# A nanobody against a cyanobacterial DUF488 protein

A tryptophan on a helix lined with glutamates marks this site on the target, a DUF488 domain-containing protein from Cyanobacteriota. The binder is a 115-residue nanobody. All structures and effects on binding described here are computed predictions, not laboratory measurements.

Target sequence: MLTSYYAVTPPETPGAICISRGMPHRTRYRRYWPLAPGKWFKSVSRATYLSRYRTILDALDPERVWAELYELAAGAEPILLCFESPQGFCHRRLAARWLASNLGVTVPEGRLENGRRITVAPW

Starting nanobody: EVQLVESGGGLVQAGESLRLSCAASGSISNILQMGWYRQPPGKQREGVAAIIRGGYTSYAESVKGRFAISKANAKNTVYLQMNSLRPEDTAVYYCKVIRKGNDYWGQGTQVTVSS

Numbering runs sequentially along each chain and follows no antibody scheme. Each variant is compared with the baseline, the best design so far.

## CDR2 and the acidic helix

I52T changes the binder's Ile52, a CDR2 residue resting against target Trp66 and Ala67. The predicted outcome is a gain in binding. Thr52 hydrogen-bonds to target Glu63, and the backbone of binder Gly54 now does too. A smaller, polar side chain probably lets the loop settle around the carboxylate. I52T enters the baseline.

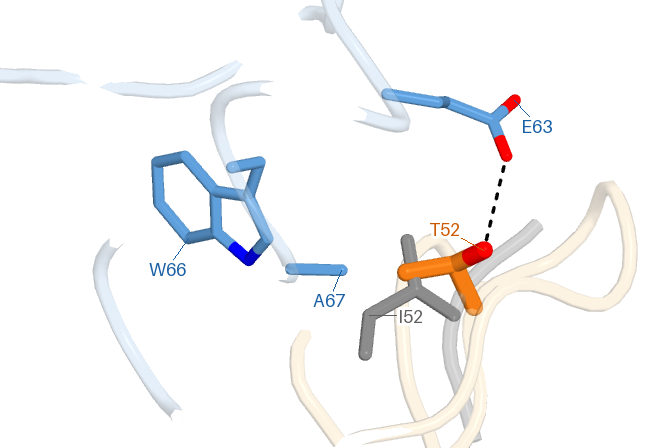
I52T beside target Glu63, Trp66 and Ala67, with the old side chain gray, the new one orange and target residues blue. Each close-up shows one of several predicted models, with close polar atoms joined by dashes; the text counts only contacts that most of the models share.

R53Y, G54E and Y59W come together in CDR2. Arg53 forms a salt bridge with target Glu63, while the backbones of Gly54 and Tyr59 hydrogen-bond to target Glu63 and Glu71, respectively. The modelled complex is likely far looser than the baseline's, and the set is dropped. No reliable pose emerges. A new glutamate beside Glu63 could be repelled, but the individual effects cannot be separated.

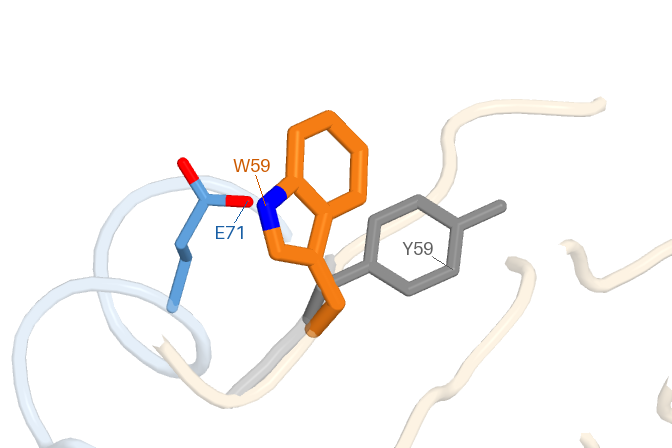
Y59W near target Glu71, overlaid on the baseline pose.

S58Y enlarges binder Ser58, which lies against target Glu71. The computed verdict is a loss, so serine stays. Tyr58 reaches both Tyr70 and Glu71 on the target, but the backbone hydrogen bond from binder Tyr59 to Glu71 disappears. The ring may push this stretch out of position.

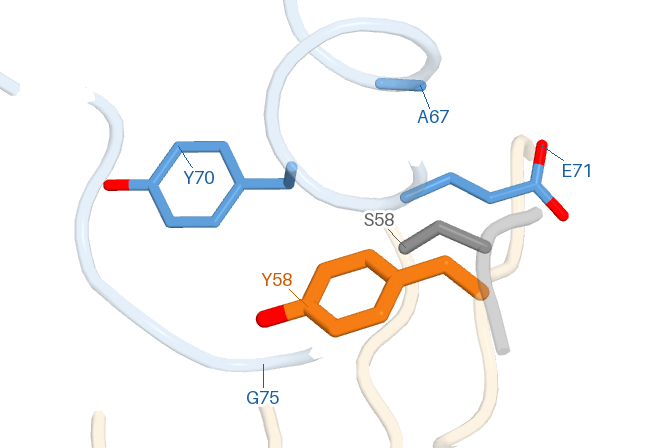
S58Y with target Ala67, Tyr70, Glu71 and Gly75.

## Around the target's Trp66, Glu63 and Glu71

I98D alters binder Ile98 in CDR3, which only grazes target Trp66 and Tyr70. The prediction flags a possible large loss of affinity, and Ile98 is retained. The binder cannot be placed with confidence. A carboxylate may be costly to bury near these aromatic rings, or the loop may need isoleucine for its shape.

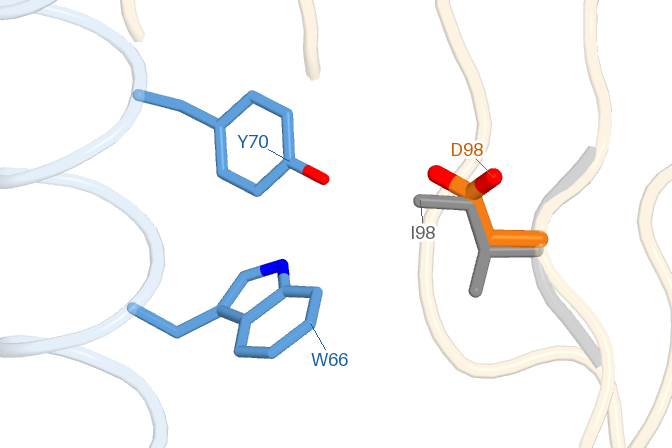
I98D near target Trp66 and Tyr70, overlaid on the baseline pose.

R53F replaces the binder arginine that pairs with target Glu63. The mutation is expected to leave the complex about as stable as before, and it is not adopted. Phe53 merely brushes Glu63, which suggests that the salt bridge adds little.

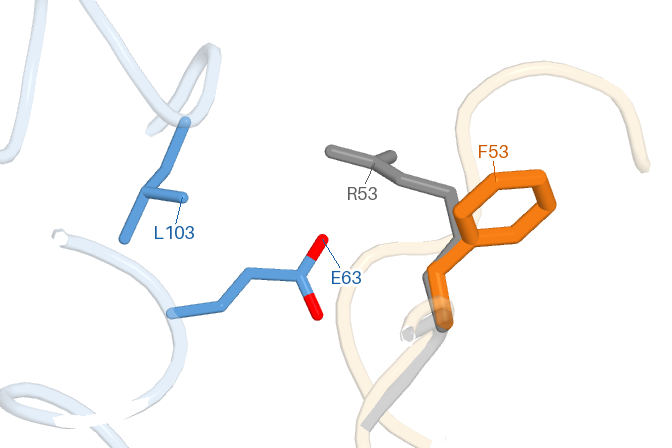
R53F with target Glu63 and Leu103.

T52Y, R53P and T57V all fall in CDR2. Thr52 hydrogen-bonds to target Glu63, Arg53 pairs with the same glutamate, and Thr57 lightly contacts target Ala67 and Glu71. The predicted outcome is a large loss of binding, and the baseline stands. There is no dependable pose. Tyrosine may crowd the space that threonine fits, and proline may distort the loop, but neither is tested alone.

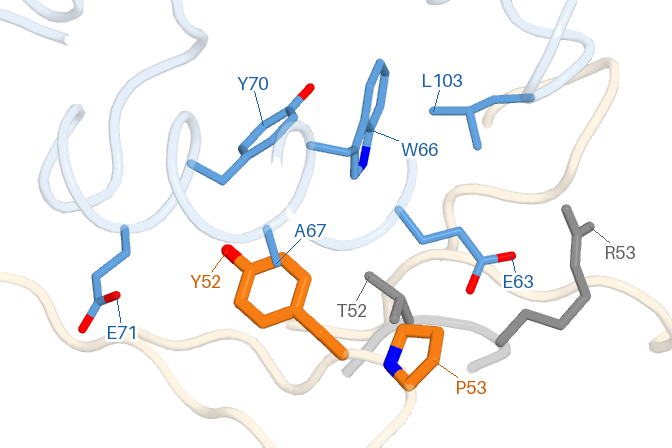
T52Y and R53P with target Glu63, Trp66, Ala67, Tyr70, Glu71 and Leu103.

Y59H changes binder Tyr59, whose backbone hydrogen-bonds to target Glu71. The modelled complex is likely about as tight as the baseline's, and Tyr59 stays. His59 makes the same bond, as is plausible for a contact that runs through the main chain.

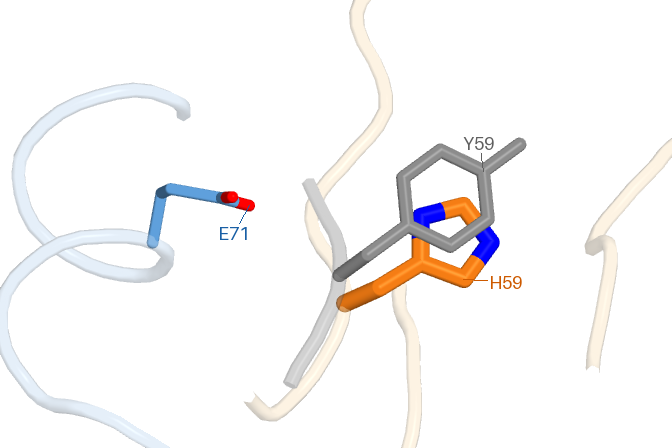
Y59H with target Glu71.

L32F changes Leu32 in CDR1, which sits against target Trp66 and Leu103. The computed verdict is a gain. Phe32 keeps both contacts and extends to target Glu63 and Val105. The broader ring appears to cover this largely nonpolar patch more fully. L32F joins the baseline.

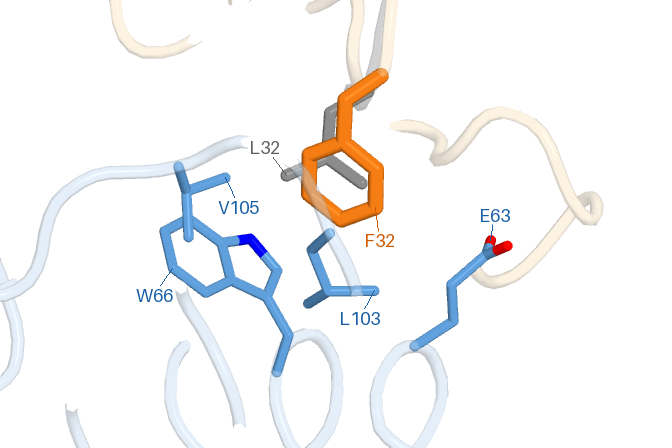
L32F with target Glu63, Trp66, Leu103 and Val105.

S58D changes binder Ser58, which now rests against target Tyr70 and Glu71. The prediction flags a possible steep drop in affinity, and the mutation is discarded. The pose is uncertain, but repulsion from Glu71 is a reasonable guess. Taken with S58Y, this suggests a position suited to a small, neutral residue.

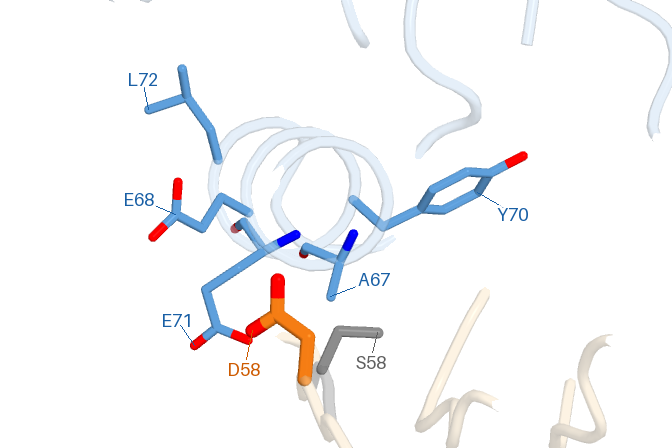
S58D near target Ala67, Glu68, Tyr70, Glu71 and Leu72, overlaid on the baseline pose.

F32L, Q33E and G54S span CDR1 and CDR2. Phe32 covers the patch around target Trp66, Gln33 hydrogen-bonds to that tryptophan, and the Gly54 backbone bonds to target Glu63. The set is expected to weaken the complex greatly and is not kept. The new contacts cannot be read reliably. F32L undoes an earlier gain, and Q33E brings negative charge toward an acidic surface, though each mutation's share is unknown.

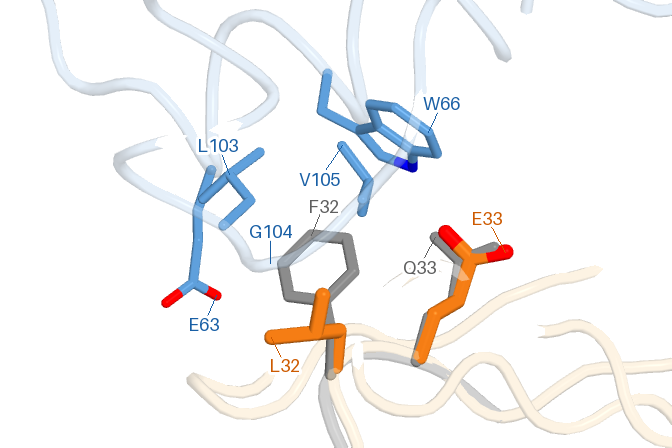
F32L and Q33E near target Glu63, Trp66, Leu103, Gly104 and Val105, overlaid on the baseline pose.

## CDR3 and the target's Gly104 loop

R53K in CDR2 accompanies G101K and N102R in CDR3. In this baseline Arg53 only skims target Glu63, Gly101 shares a backbone-to-backbone hydrogen bond with target Gly104, and Asn102 has no lasting target contact. The predicted outcome is a gain in binding, and all three are carried forward. Lys101 keeps the backbone bond and also lies along target Gly104, Val105 and Thr106. Lys53 still only skims Glu63, and Arg102 finds no steady partner. The added contact may help, as may extra positive charge near an acidic site, but no single mutation can take the credit.

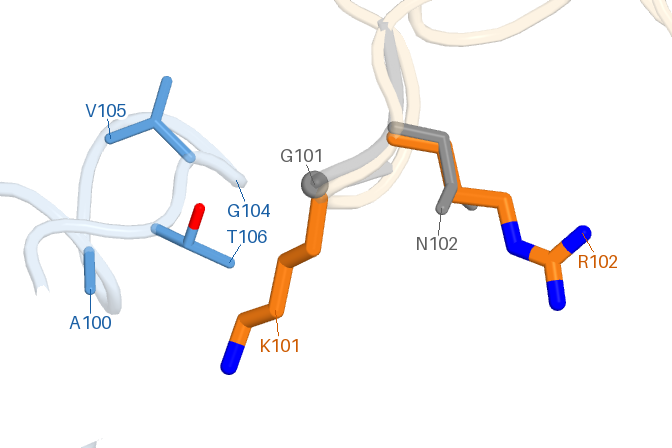
G101K and N102R with target Ala100, Gly104, Val105 and Thr106.

K100T changes binder Lys100, which has marginal contact with target Gly104. The modelled complex is likely looser than the baseline's, so lysine stays. Thr100 makes the same faint contact, leaving the loss unexplained at the interface. Reduced positive charge is one possibility.

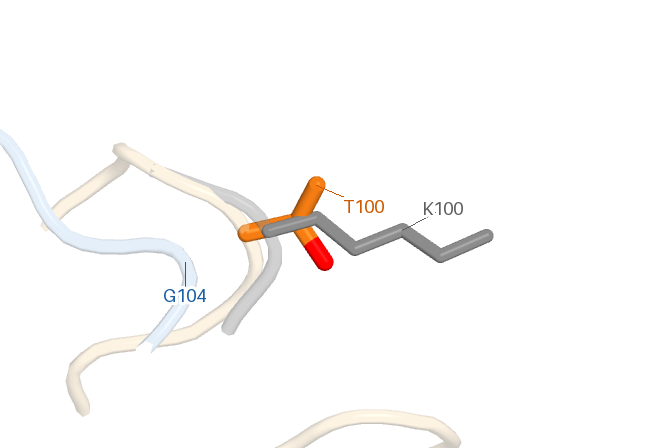
K100T with target Gly104.

## The aromatic residues of CDR1 and CDR2

F32L, Y56A and S58T arrive together. Binder Phe32 covers the target's Trp66 patch, and binder Ser58 meets target Tyr70 and Glu71. Binder Tyr56 hydrogen-bonds to target Asp61 and lies across it and the target's Glu63, Arg64 and Ala67. The computed verdict is a large loss, and the baseline holds. No trustworthy pose remains. Removing two rings probably strips away much of the contact surface, although S58T may also contribute.

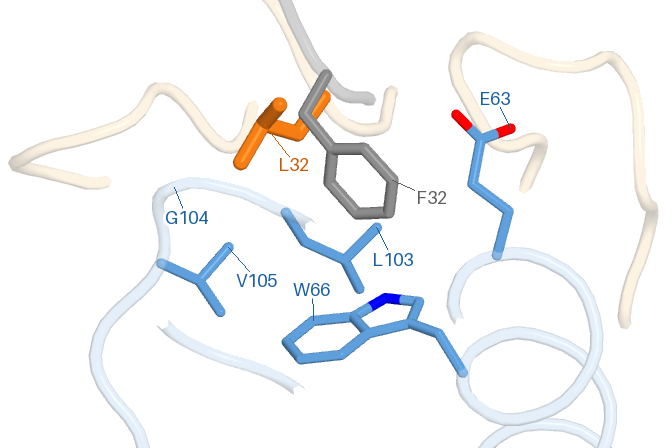
F32L with target Glu63, Trp66, Leu103, Gly104 and Val105.

F32Y adds a hydroxyl to the binder ring that touches target Glu63, Trp66, Leu103 and Val105. The prediction flags a possible large loss of affinity, and Phe32 remains. The binder's placement is unresolved. Since the patch accepts leucine and favors phenylalanine, it may lack either room or a hydrogen-bond partner for the hydroxyl.

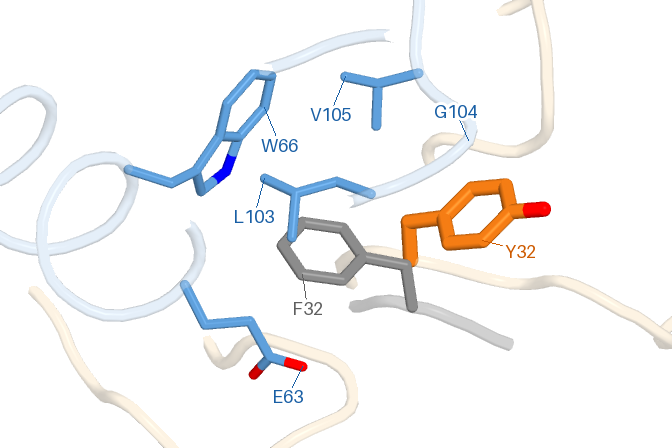
F32Y with target Glu63, Trp66, Leu103, Gly104 and Val105.

Y56N, Y59Q and I98S span CDR2 and CDR3. Tyr56 lies over target Asp61, Glu63, Arg64 and Ala67, and the Tyr59 backbone bonds to target Glu71. Ile98 now grazes target Trp66, Gly104 and Val105. The combination is expected to weaken the complex sharply and is set aside. Without a credible pose the cause is uncertain, though every variant replacing Tyr56 or Ile98 so far fares similarly.

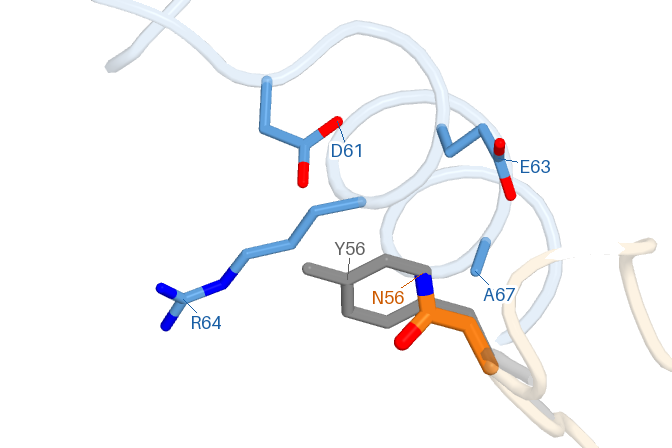
Y56N near target Asp61, Glu63, Arg64 and Ala67, overlaid on the baseline pose.

## The rim of the interface

G55R changes Gly55 in CDR2, which just reaches target Glu63. The predicted outcome is no real change in binding, and glycine stays. Arg55 makes no persistent target contact and probably faces solvent, so added positive charge does not seem to help everywhere.

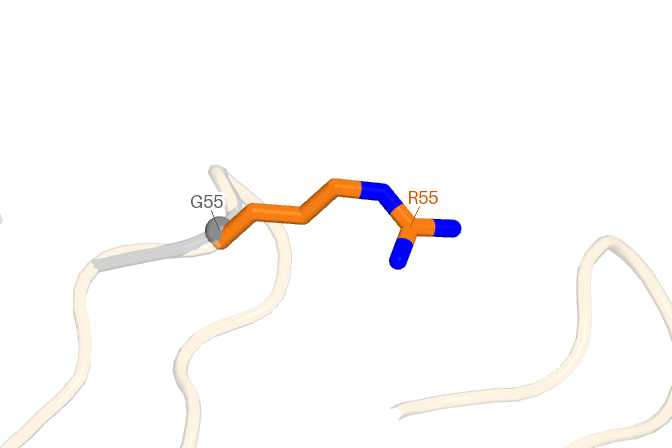
G55R, with no target residue close enough to be drawn.

R99I changes Arg99 in CDR3, which lightly touches target Gly104. The modelled complex is likely looser than the baseline's, and arginine is kept. Ile99 has no steady target contact, but so small a difference hardly explains the result. Lost charge or an altered loop shape may be responsible.

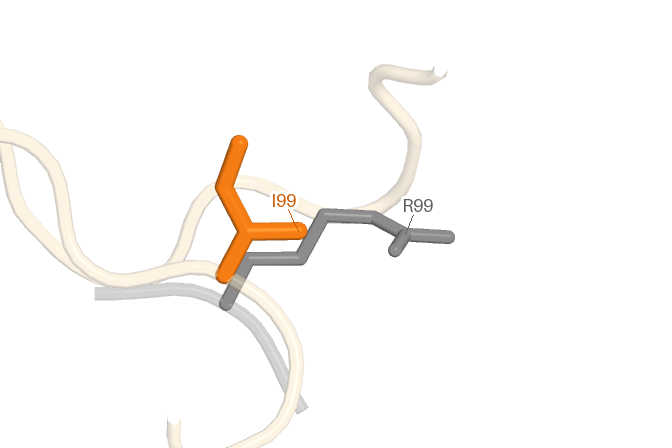
R99I, with no target residue near enough to appear.

## The whole interface

The best design carries L32F, I52T, R53K, G101K and N102R. It is predicted to bind far better than the starting nanobody, and its interface is modelled with confidence.

Final nanobody: EVQLVESGGGLVQAGESLRLSCAASGSISNIFQMGWYRQPPGKQREGVAAITKGGYTSYAESVKGRFAISKANAKNTVYLQMNSLRPEDTAVYYCKVIRKKRDYWGQGTQVTVSS

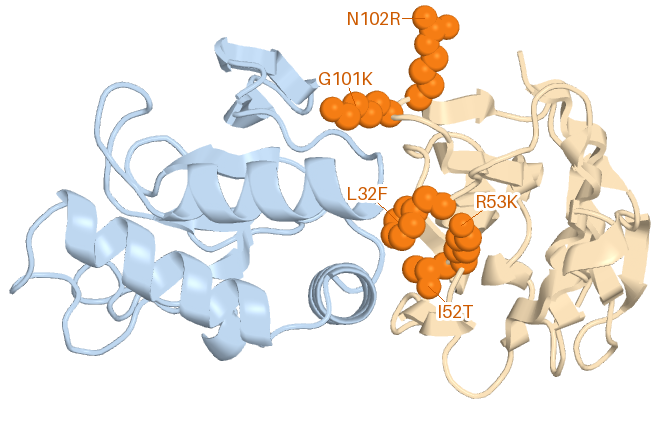
The final complex, with the target pale blue, the binder pale orange and side chains that differ from the start as orange spheres.

The predictions favor a nonpolar ring at binder position 32, where phenylalanine covers target Trp66, Leu103 and Val105, with Gln33 alongside to hydrogen-bond to the tryptophan. In CDR2 they favor small, polar Thr52 and the Gly54 backbone around target Glu63, aromatic Tyr56 reaching target Asp61, and compact Ser58 against target Tyr70 and Glu71. Binder positions 53, 55 and 59 tolerate the single substitutions tried.

The framework also contributes, though it is never varied: binder Tyr37 bonds to target Glu77, binder Gly47 to target Gly75, and binder Lys64 pairs with target Glu71. In CDR3 the predictions favor hydrophobic Ile98 followed by a basic stretch, with Lys101 lying along the target's Gly104 loop.

They disfavor acidic side chains at binder positions 58 and 98, a bulky ring at 58, a ring hydroxyl at 32, and the neutral replacements tried for Arg99 and Lys100. Replacing Gln33 or Tyr56 also looks risky, although that evidence comes only from combined mutations.